The target is an Lrp/AsnC family transcriptional regulator from the TACK group.

Target sequence: MVVKAYILVTLTPGSERKVCRKIAENEEVVEVSELYGEYDALLQVRVSNLRELDTFITDKIRSLPDVYLTSTMIVAKQYKGDR

Starting binder sequence: MSKREKKRIINKIKYYMQLLKDSGKEKYVPKIEKLLKKFEKAKKNDELQELYKKMLYNATTFLLAQ

Backbone model:
Amino acid sequence: MVVKAYILVTLTPGSERKVCRKIAENEEVVEVSELYGEYDALLQVRVSNLRELDTFITDKIRSLPDVYLTSTMIVAKQYKGDR
Amino acid sequence: MSKREKKRIINKIKYYMQLLKDSGKEKYVPKIEKLLKKFEKAKKNDELQELYKKMLYNATTFLLAQ
């Protein structure tokens, strides 16, 4: 079983490059995009179950001092991506 | 809007204004600064949200401009 999620993140202004590079070091992270706008980064993550997703967010994302807010969206179904 | 969130937004818009200055787009900064001054003075949540949306639209549009 695979759980795919998108996580929108707000960061301390100016910390985007540093934080995004650190987040990208995690095996669960498929992609990190630095954003202009209401949110500062978008994470695409892949884990085995919802418990692992929660643990990852708590331990690897929210633990970072420059991360202010996270908003998690779990993928219900993909079109075109996995086909 | 919390005091912490308002402060973060002010700092974020100042950071975007600095990015514009650093990229040779300083001519767009006064418009955003005017909105930021209104945002700093605003107290009603609806006004704060609307001003934030306007600042984001202007700043991100100018950052992506040629």

All structures and effects described here are computed predictions, and none rests on a binding measurement.

The first design, L56->N + T60->V + L63->V + L64->M, alters helix 3 of the binder, where L56 lies against target G37 and E38 and the other three residues contact target Y36. Binding is evaluated computationally, and the combination hurts it severely. No reliable pose emerges. Disrupted nonpolar packing is a plausible cause, but no single substitution can be blamed.

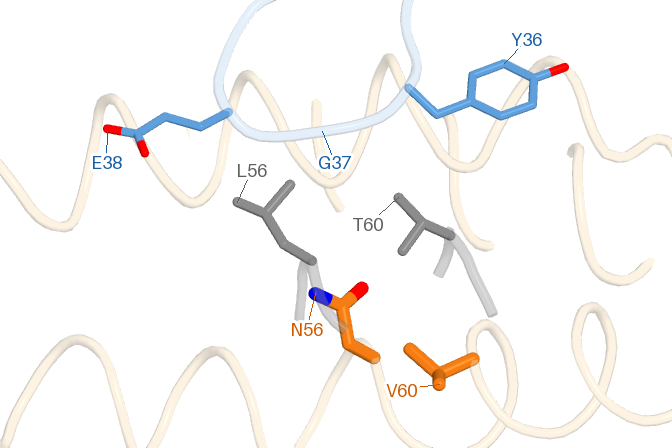
L56->N + T60->V near target Y36, G37 and E38, overlaid on the parent pose, with old side chains gray, new ones orange and target residues blue. Only one of the repeated predictions is pictured each time, with dashes for its possible hydrogen bonds; the text goes by what most predictions agree on, which may be fewer bonds.

K12->M + L64->A changes both contacting helices. In helix 1, K12 touches target P13, hydrogen-bonds to the backbone of target G37 and E38, and forms a salt bridge with target D40; L64 contacts target Y36. In this variant, predicted recognition of the target is much poorer, and the binder has no dependable placement. Methionine has neither the charge nor the hydrogen-bond donors of lysine, which probably matters, although the shortening at position 64 may contribute.

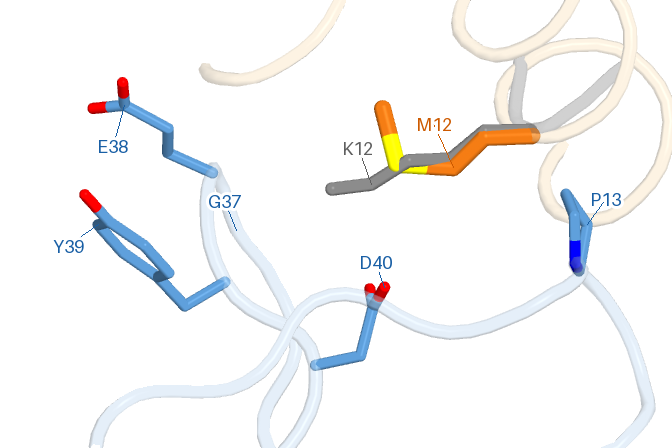
K12->M near target P13, G37, E38 and D40, overlaid on the parent pose.

T60->I replaces a small polar residue of helix 3 that rests on target Y36. The variant behaves as an improved binder in the prediction and becomes the parent sequence. I60 keeps the same partner. Isoleucine retains the branched shape of threonine while trading its hydroxyl for more hydrocarbon, which likely suits the aromatic ring.

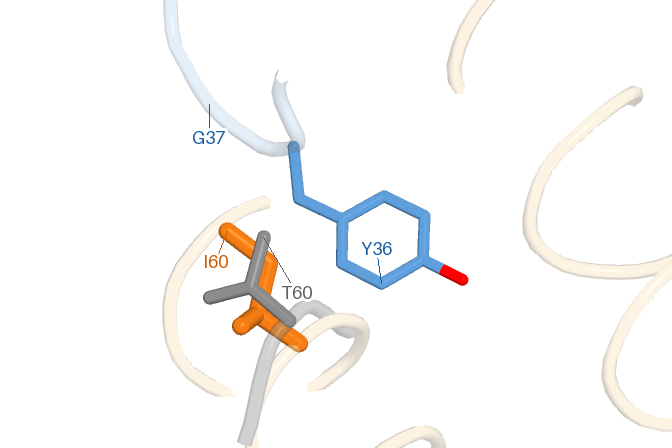
T60->I beside target Y36 and G37.

I60->M varies the same contact with target Y36. Here, modelled binding gets much worse. M60 still touches the ring, so the contacts alone do not explain the drop. A compact, branched side chain may fit this spot better than a long, flexible one.

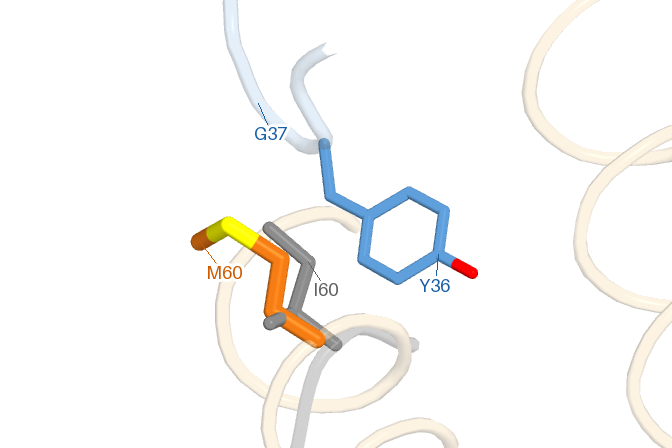
I60->M beside target Y36 and G37.

Y16->I replaces a helix 1 tyrosine that lies against target Y36 and hydrogen-bonds to the backbone of target G37. The substitution is likely a major setback for predicted binding, and the complex cannot be modelled with confidence. Isoleucine lacks the reach, ring and hydroxyl of tyrosine, so hydrophobicity alone appears insufficient here.

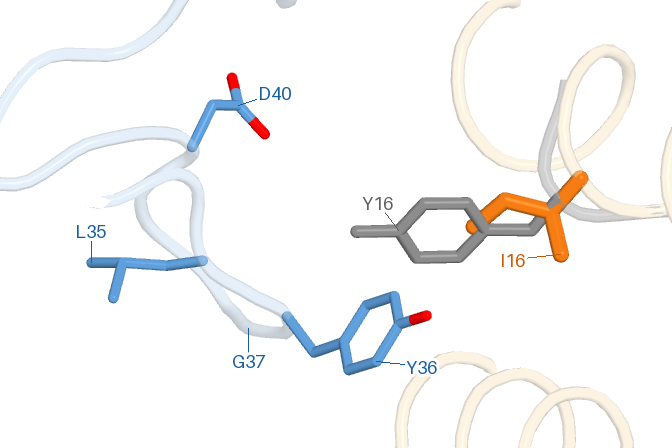
Y16->I near target L35, Y36, G37 and D40.

E5->T + R8->Y acts near the start of helix 1. E5 has no stable target contact, whereas R8 touches target T10 and Y68, hydrogen-bonds to the target L11 backbone and pairs with target D40. The two substitutions help computed binding, and this design becomes the parent sequence. T5 hydrogen-bonds to target Y68, including through a backbone interaction. Y8 lies across target T10, P13 and Y68 and replaces the D40 salt bridge with a hydrogen bond, while K12 loses its contact with P13. The ring probably covers this surface well, but the two effects are not separated.

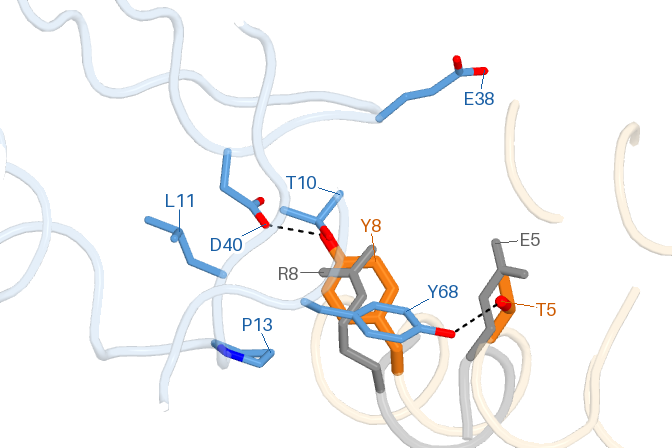
E5->T + R8->Y with target T10, L11, P13, D40 and Y68.

Y8->F + Y15->N removes the hydroxyl that bonds to target D40 and a helix 1 ring that covers target P13 and G14. Predicted recognition of the target is poorer in this variant. F8 keeps the packing and adds target L11, but cannot hydrogen-bond to D40, and N15 reaches only P13. Binder T5 also loses its backbone hydrogen bond to target Y68, and binder Y16 its packing on target Y36. Either tyrosine substitution could account for the decline.

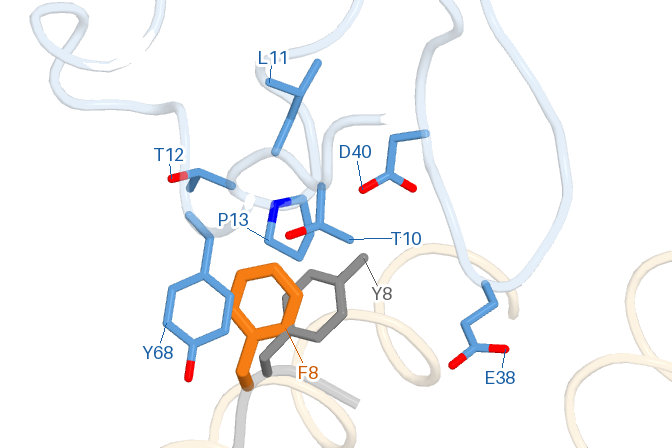
Y8->F with target T10, L11, P13, D40 and Y68.

R4->M + L56->E replaces the helix 1 arginine that rests on target Y68 and the leucine over target G37 and E38. The variant is modelled as a badly compromised binder with no well-defined pose. A carboxylate at position 56 would sit beside that of target E38, so repulsion is a reasonable explanation, though the loss of R4 may add to it.

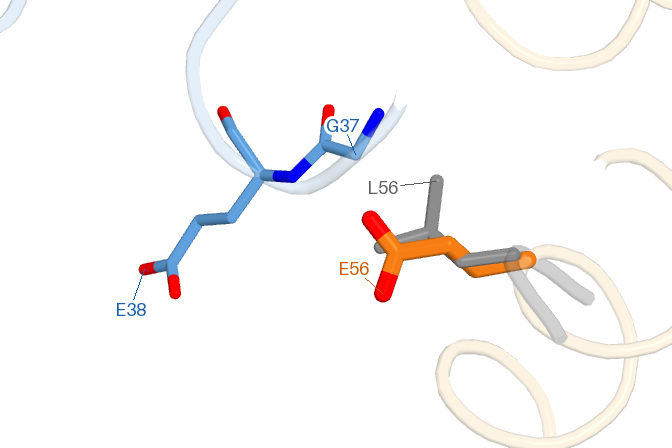
L56->E near target G37 and E38.

Y8->H + K12->V changes both residues that engage target D40, with Y8 also covering target T10, P13 and Y68 and K12 bonding to the target G37 and E38 backbone. Expected binding gets far worse, and the binder's position becomes uncertain. Valine cannot make the polar contacts of lysine, and histidine may be too short to stand in for tyrosine.

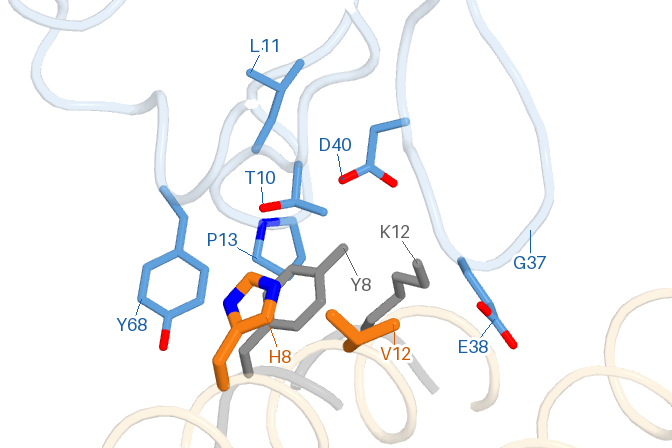
Y8->H + K12->V near target T10, P13, G37, E38, D40 and Y68.

Y8->R + N11->F + K12->R + L64->A alters the same D40 partners, along with N11, which grazes target P13, and L64, now only marginally in contact with target Y36. The prediction makes this a large setback and gives no trustworthy pose. Position 12 stays positive, and arginine was tolerated at position 8 earlier. Charge alone therefore seems not to secure this site, although the added phenylalanine and the alanine confound the comparison.

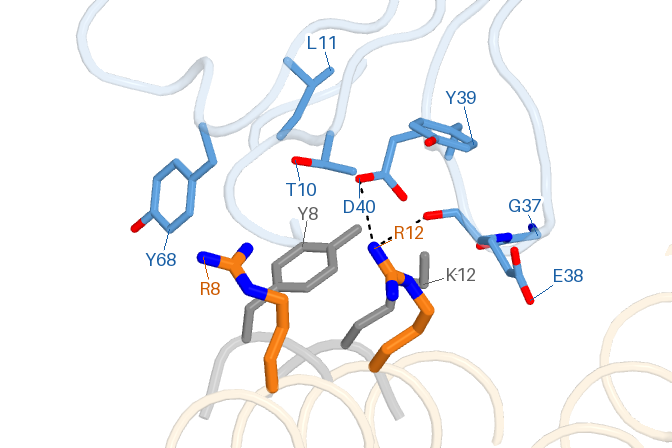
Y8->R + K12->R near target T10, L11, G37, E38 and D40.

S2->V + L56->Y changes a loop residue that skims target Y68 and the leucine against target G37 and E38. When evaluated in the model, the pair hurts binding heavily and leaves the complex unresolved. Because S2 makes so little contact, the likelier cause is a tyrosine too bulky for the space at position 56.

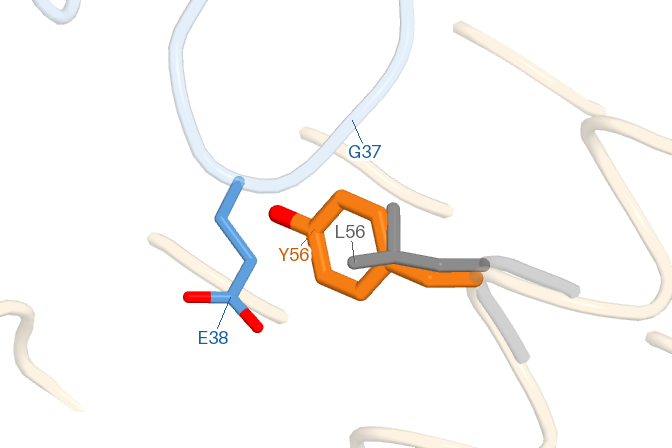
L56->Y near target G37 and E38.

T5->K + I13->L + Q49->Y + K54->D replaces the threonine that hydrogen-bonds to target Y68 and three residues with no persistent target contact: I13 in helix 1, and Q49 and K54 in helix 3. Computed recognition is much poorer. K5 only brushes target Y68 and L69, and D54 brings a negative charge close to target E38. Binder Y8 gains contacts with target L11 and K12 regains target P13, but R4 leaves target Y68 and L56 leaves target G37 and E38. Repulsion from E38 may be displacing helix 3.

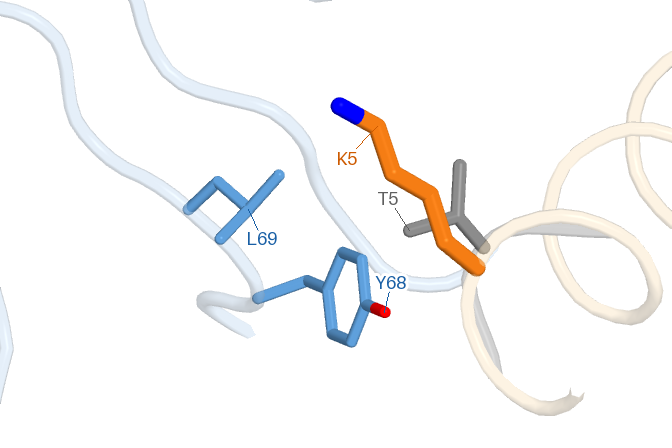
T5->K with target Y68 and L69.

K12->M + Y52->N + L56->N + L63->K replaces the lysine bound to target G37, E38 and D40, together with the helix 3 residues that lie on target E38 (Y52), G37 and E38 (L56), and Y36 (L63). This variant is predicted to be a severely compromised binder, and no credible pose is found. It removes the lysine's polar bonds and much of the nonpolar face of helix 3 at once, and either loss might suffice.

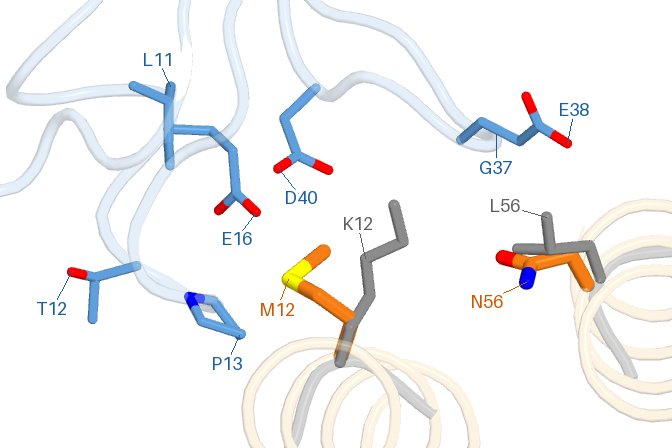
K12->M + L56->N near target P13, G37, E38 and D40, overlaid on the parent pose.

T5->R + I13->L again changes the hydrogen-bonding partner of target Y68 and an isoleucine away from the interface. Modelled binding stays about where it was, and the parent sequence is kept. R5 preserves the backbone hydrogen bond to Y68 but not the other, and L13 remains out of contact. The threonine hydroxyl thus seems dispensable. Tolerance of a long cation and of L13 also points toward K54->D or Q49->Y as the source of the loss in the design containing T5->K.

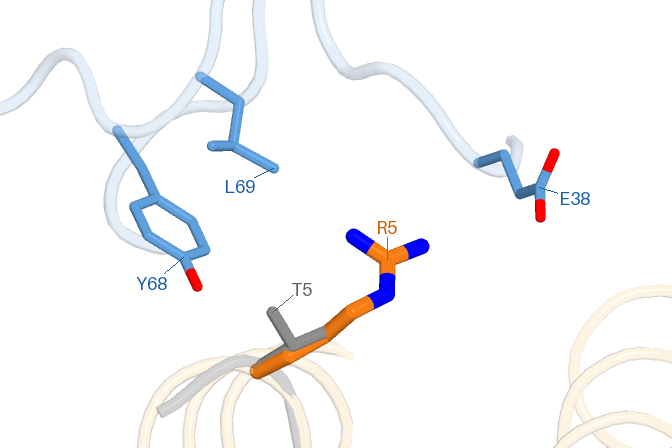
T5->R with target E38, Y68 and L69.

S2->R + R4->E + L56->A + L64->D alters both ends of the interface: S2 lightly and R4 more firmly touch target Y68, L56 covers target G37 and E38, and L64 grazes target Y36. The combination is expected to be a substantial setback and yields no convincing complex. Alanine probably leaves a gap at position 56, and the new acidic residues may be poorly matched to an already acidic site.

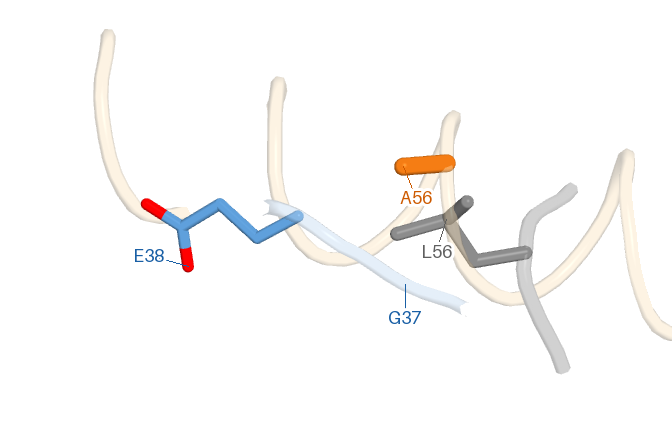
L56->A near target G37 and E38.

N11->D + Q49->K + K53->Q + L63->M acts mostly on the rim. N11 skims target P13, Q49 has no lasting contact, K53 in helix 3 forms a salt bridge with target E38, and L63 lies on target Y36. Together the substitutions help predicted binding, and the design becomes the parent sequence. D11 still skims P13, K49 stays clear of the target, Q53 only grazes E38, and M63 remains on Y36. Binder K12 regains its packing on target P13. These modest shifts do not clearly explain the gain, which comes despite a lost salt bridge.

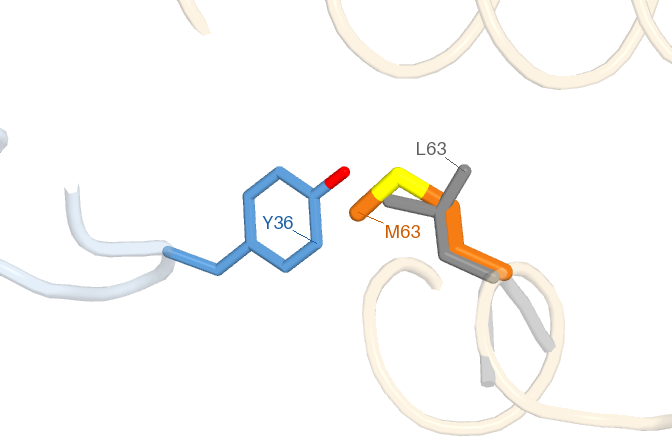
L63->M beside target Y36.

S2->Y + Y8->E + K12->L + Q53->Y replaces light contacts with target Y68 (S2) and E38 (Q53), plus Y8 and K12, which both touch target P13 and bond to target D40. Predicted recognition is far poorer, with no reliable placement of the binder. Glutamate would bring a like charge to D40 just as leucine removes the compensating positive one, a probable reason for the loss.

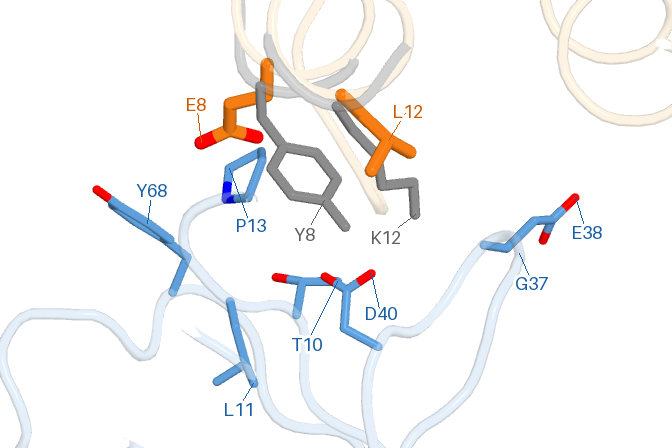
Y8->E + K12->L near target T10, P13, G37, E38, D40 and Y68.

M63->L restores the original residue at a contact with target Y36. The variant is computed to be roughly equivalent to the parent sequence, which is retained. L63 lies on the ring as methionine does. Either side chain appears adequate, suggesting that the earlier gain arose among N11->D, Q49->K and K53->Q.

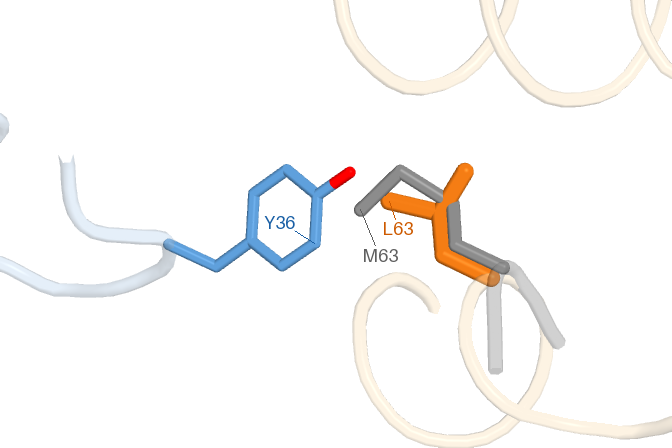
M63->L beside target Y36.

The best design overall carries E5->T + R8->Y + N11->D + Q49->K + K53->Q + T60->I + L63->M. It is predicted to bind far better than the starting design, and its interface is modelled with confidence.

Final binder sequence: MSKRTKKYIIDKIKYYMQLLKDSGKEKYVPKIEKLLKKFEKAKKNDELKELYQKMLYNAITFMLAQ

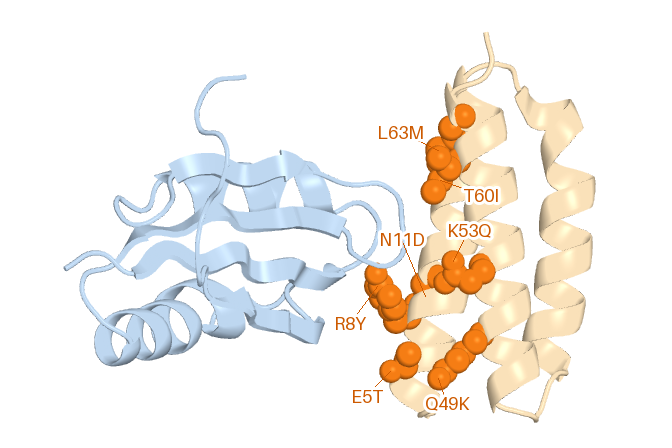
The final complex, with the target pale blue, the binder pale orange and side chains that differ from the start as orange spheres.

The predictions favor a binder that supplies hydrogen-bond donors to target D40 and the G37–E38 backbone and surrounds them with close packing. On helix 1, this means lysine at position 12 and tyrosine at position 16. Every design lacking K12 fares much worse, though each has other substitutions, and Y16->I is damaging by itself. Tyrosine is also favored at position 8, where it spans target T10, P13 and Y68 and bonds to D40, and tentatively at position 15, over target P13 and G14. R4 and the residue at position 5 hold target Y68, with threonine or arginine acceptable at the latter.

On helix 3, the predictions favor Y52 against target E38, leucine at position 56 over target G37 and E38, and, against target Y36, isoleucine at position 60 and leucine or methionine at position 63. They disfavor methionine at position 60 and, on evidence from combined substitutions only, smaller, polar or bulkier residues at position 56. Acidic side chains near target E38 or D40, as at binder positions 8, 54 and 56, also appear best avoided, although aspartate is tolerated at the rim in position 11.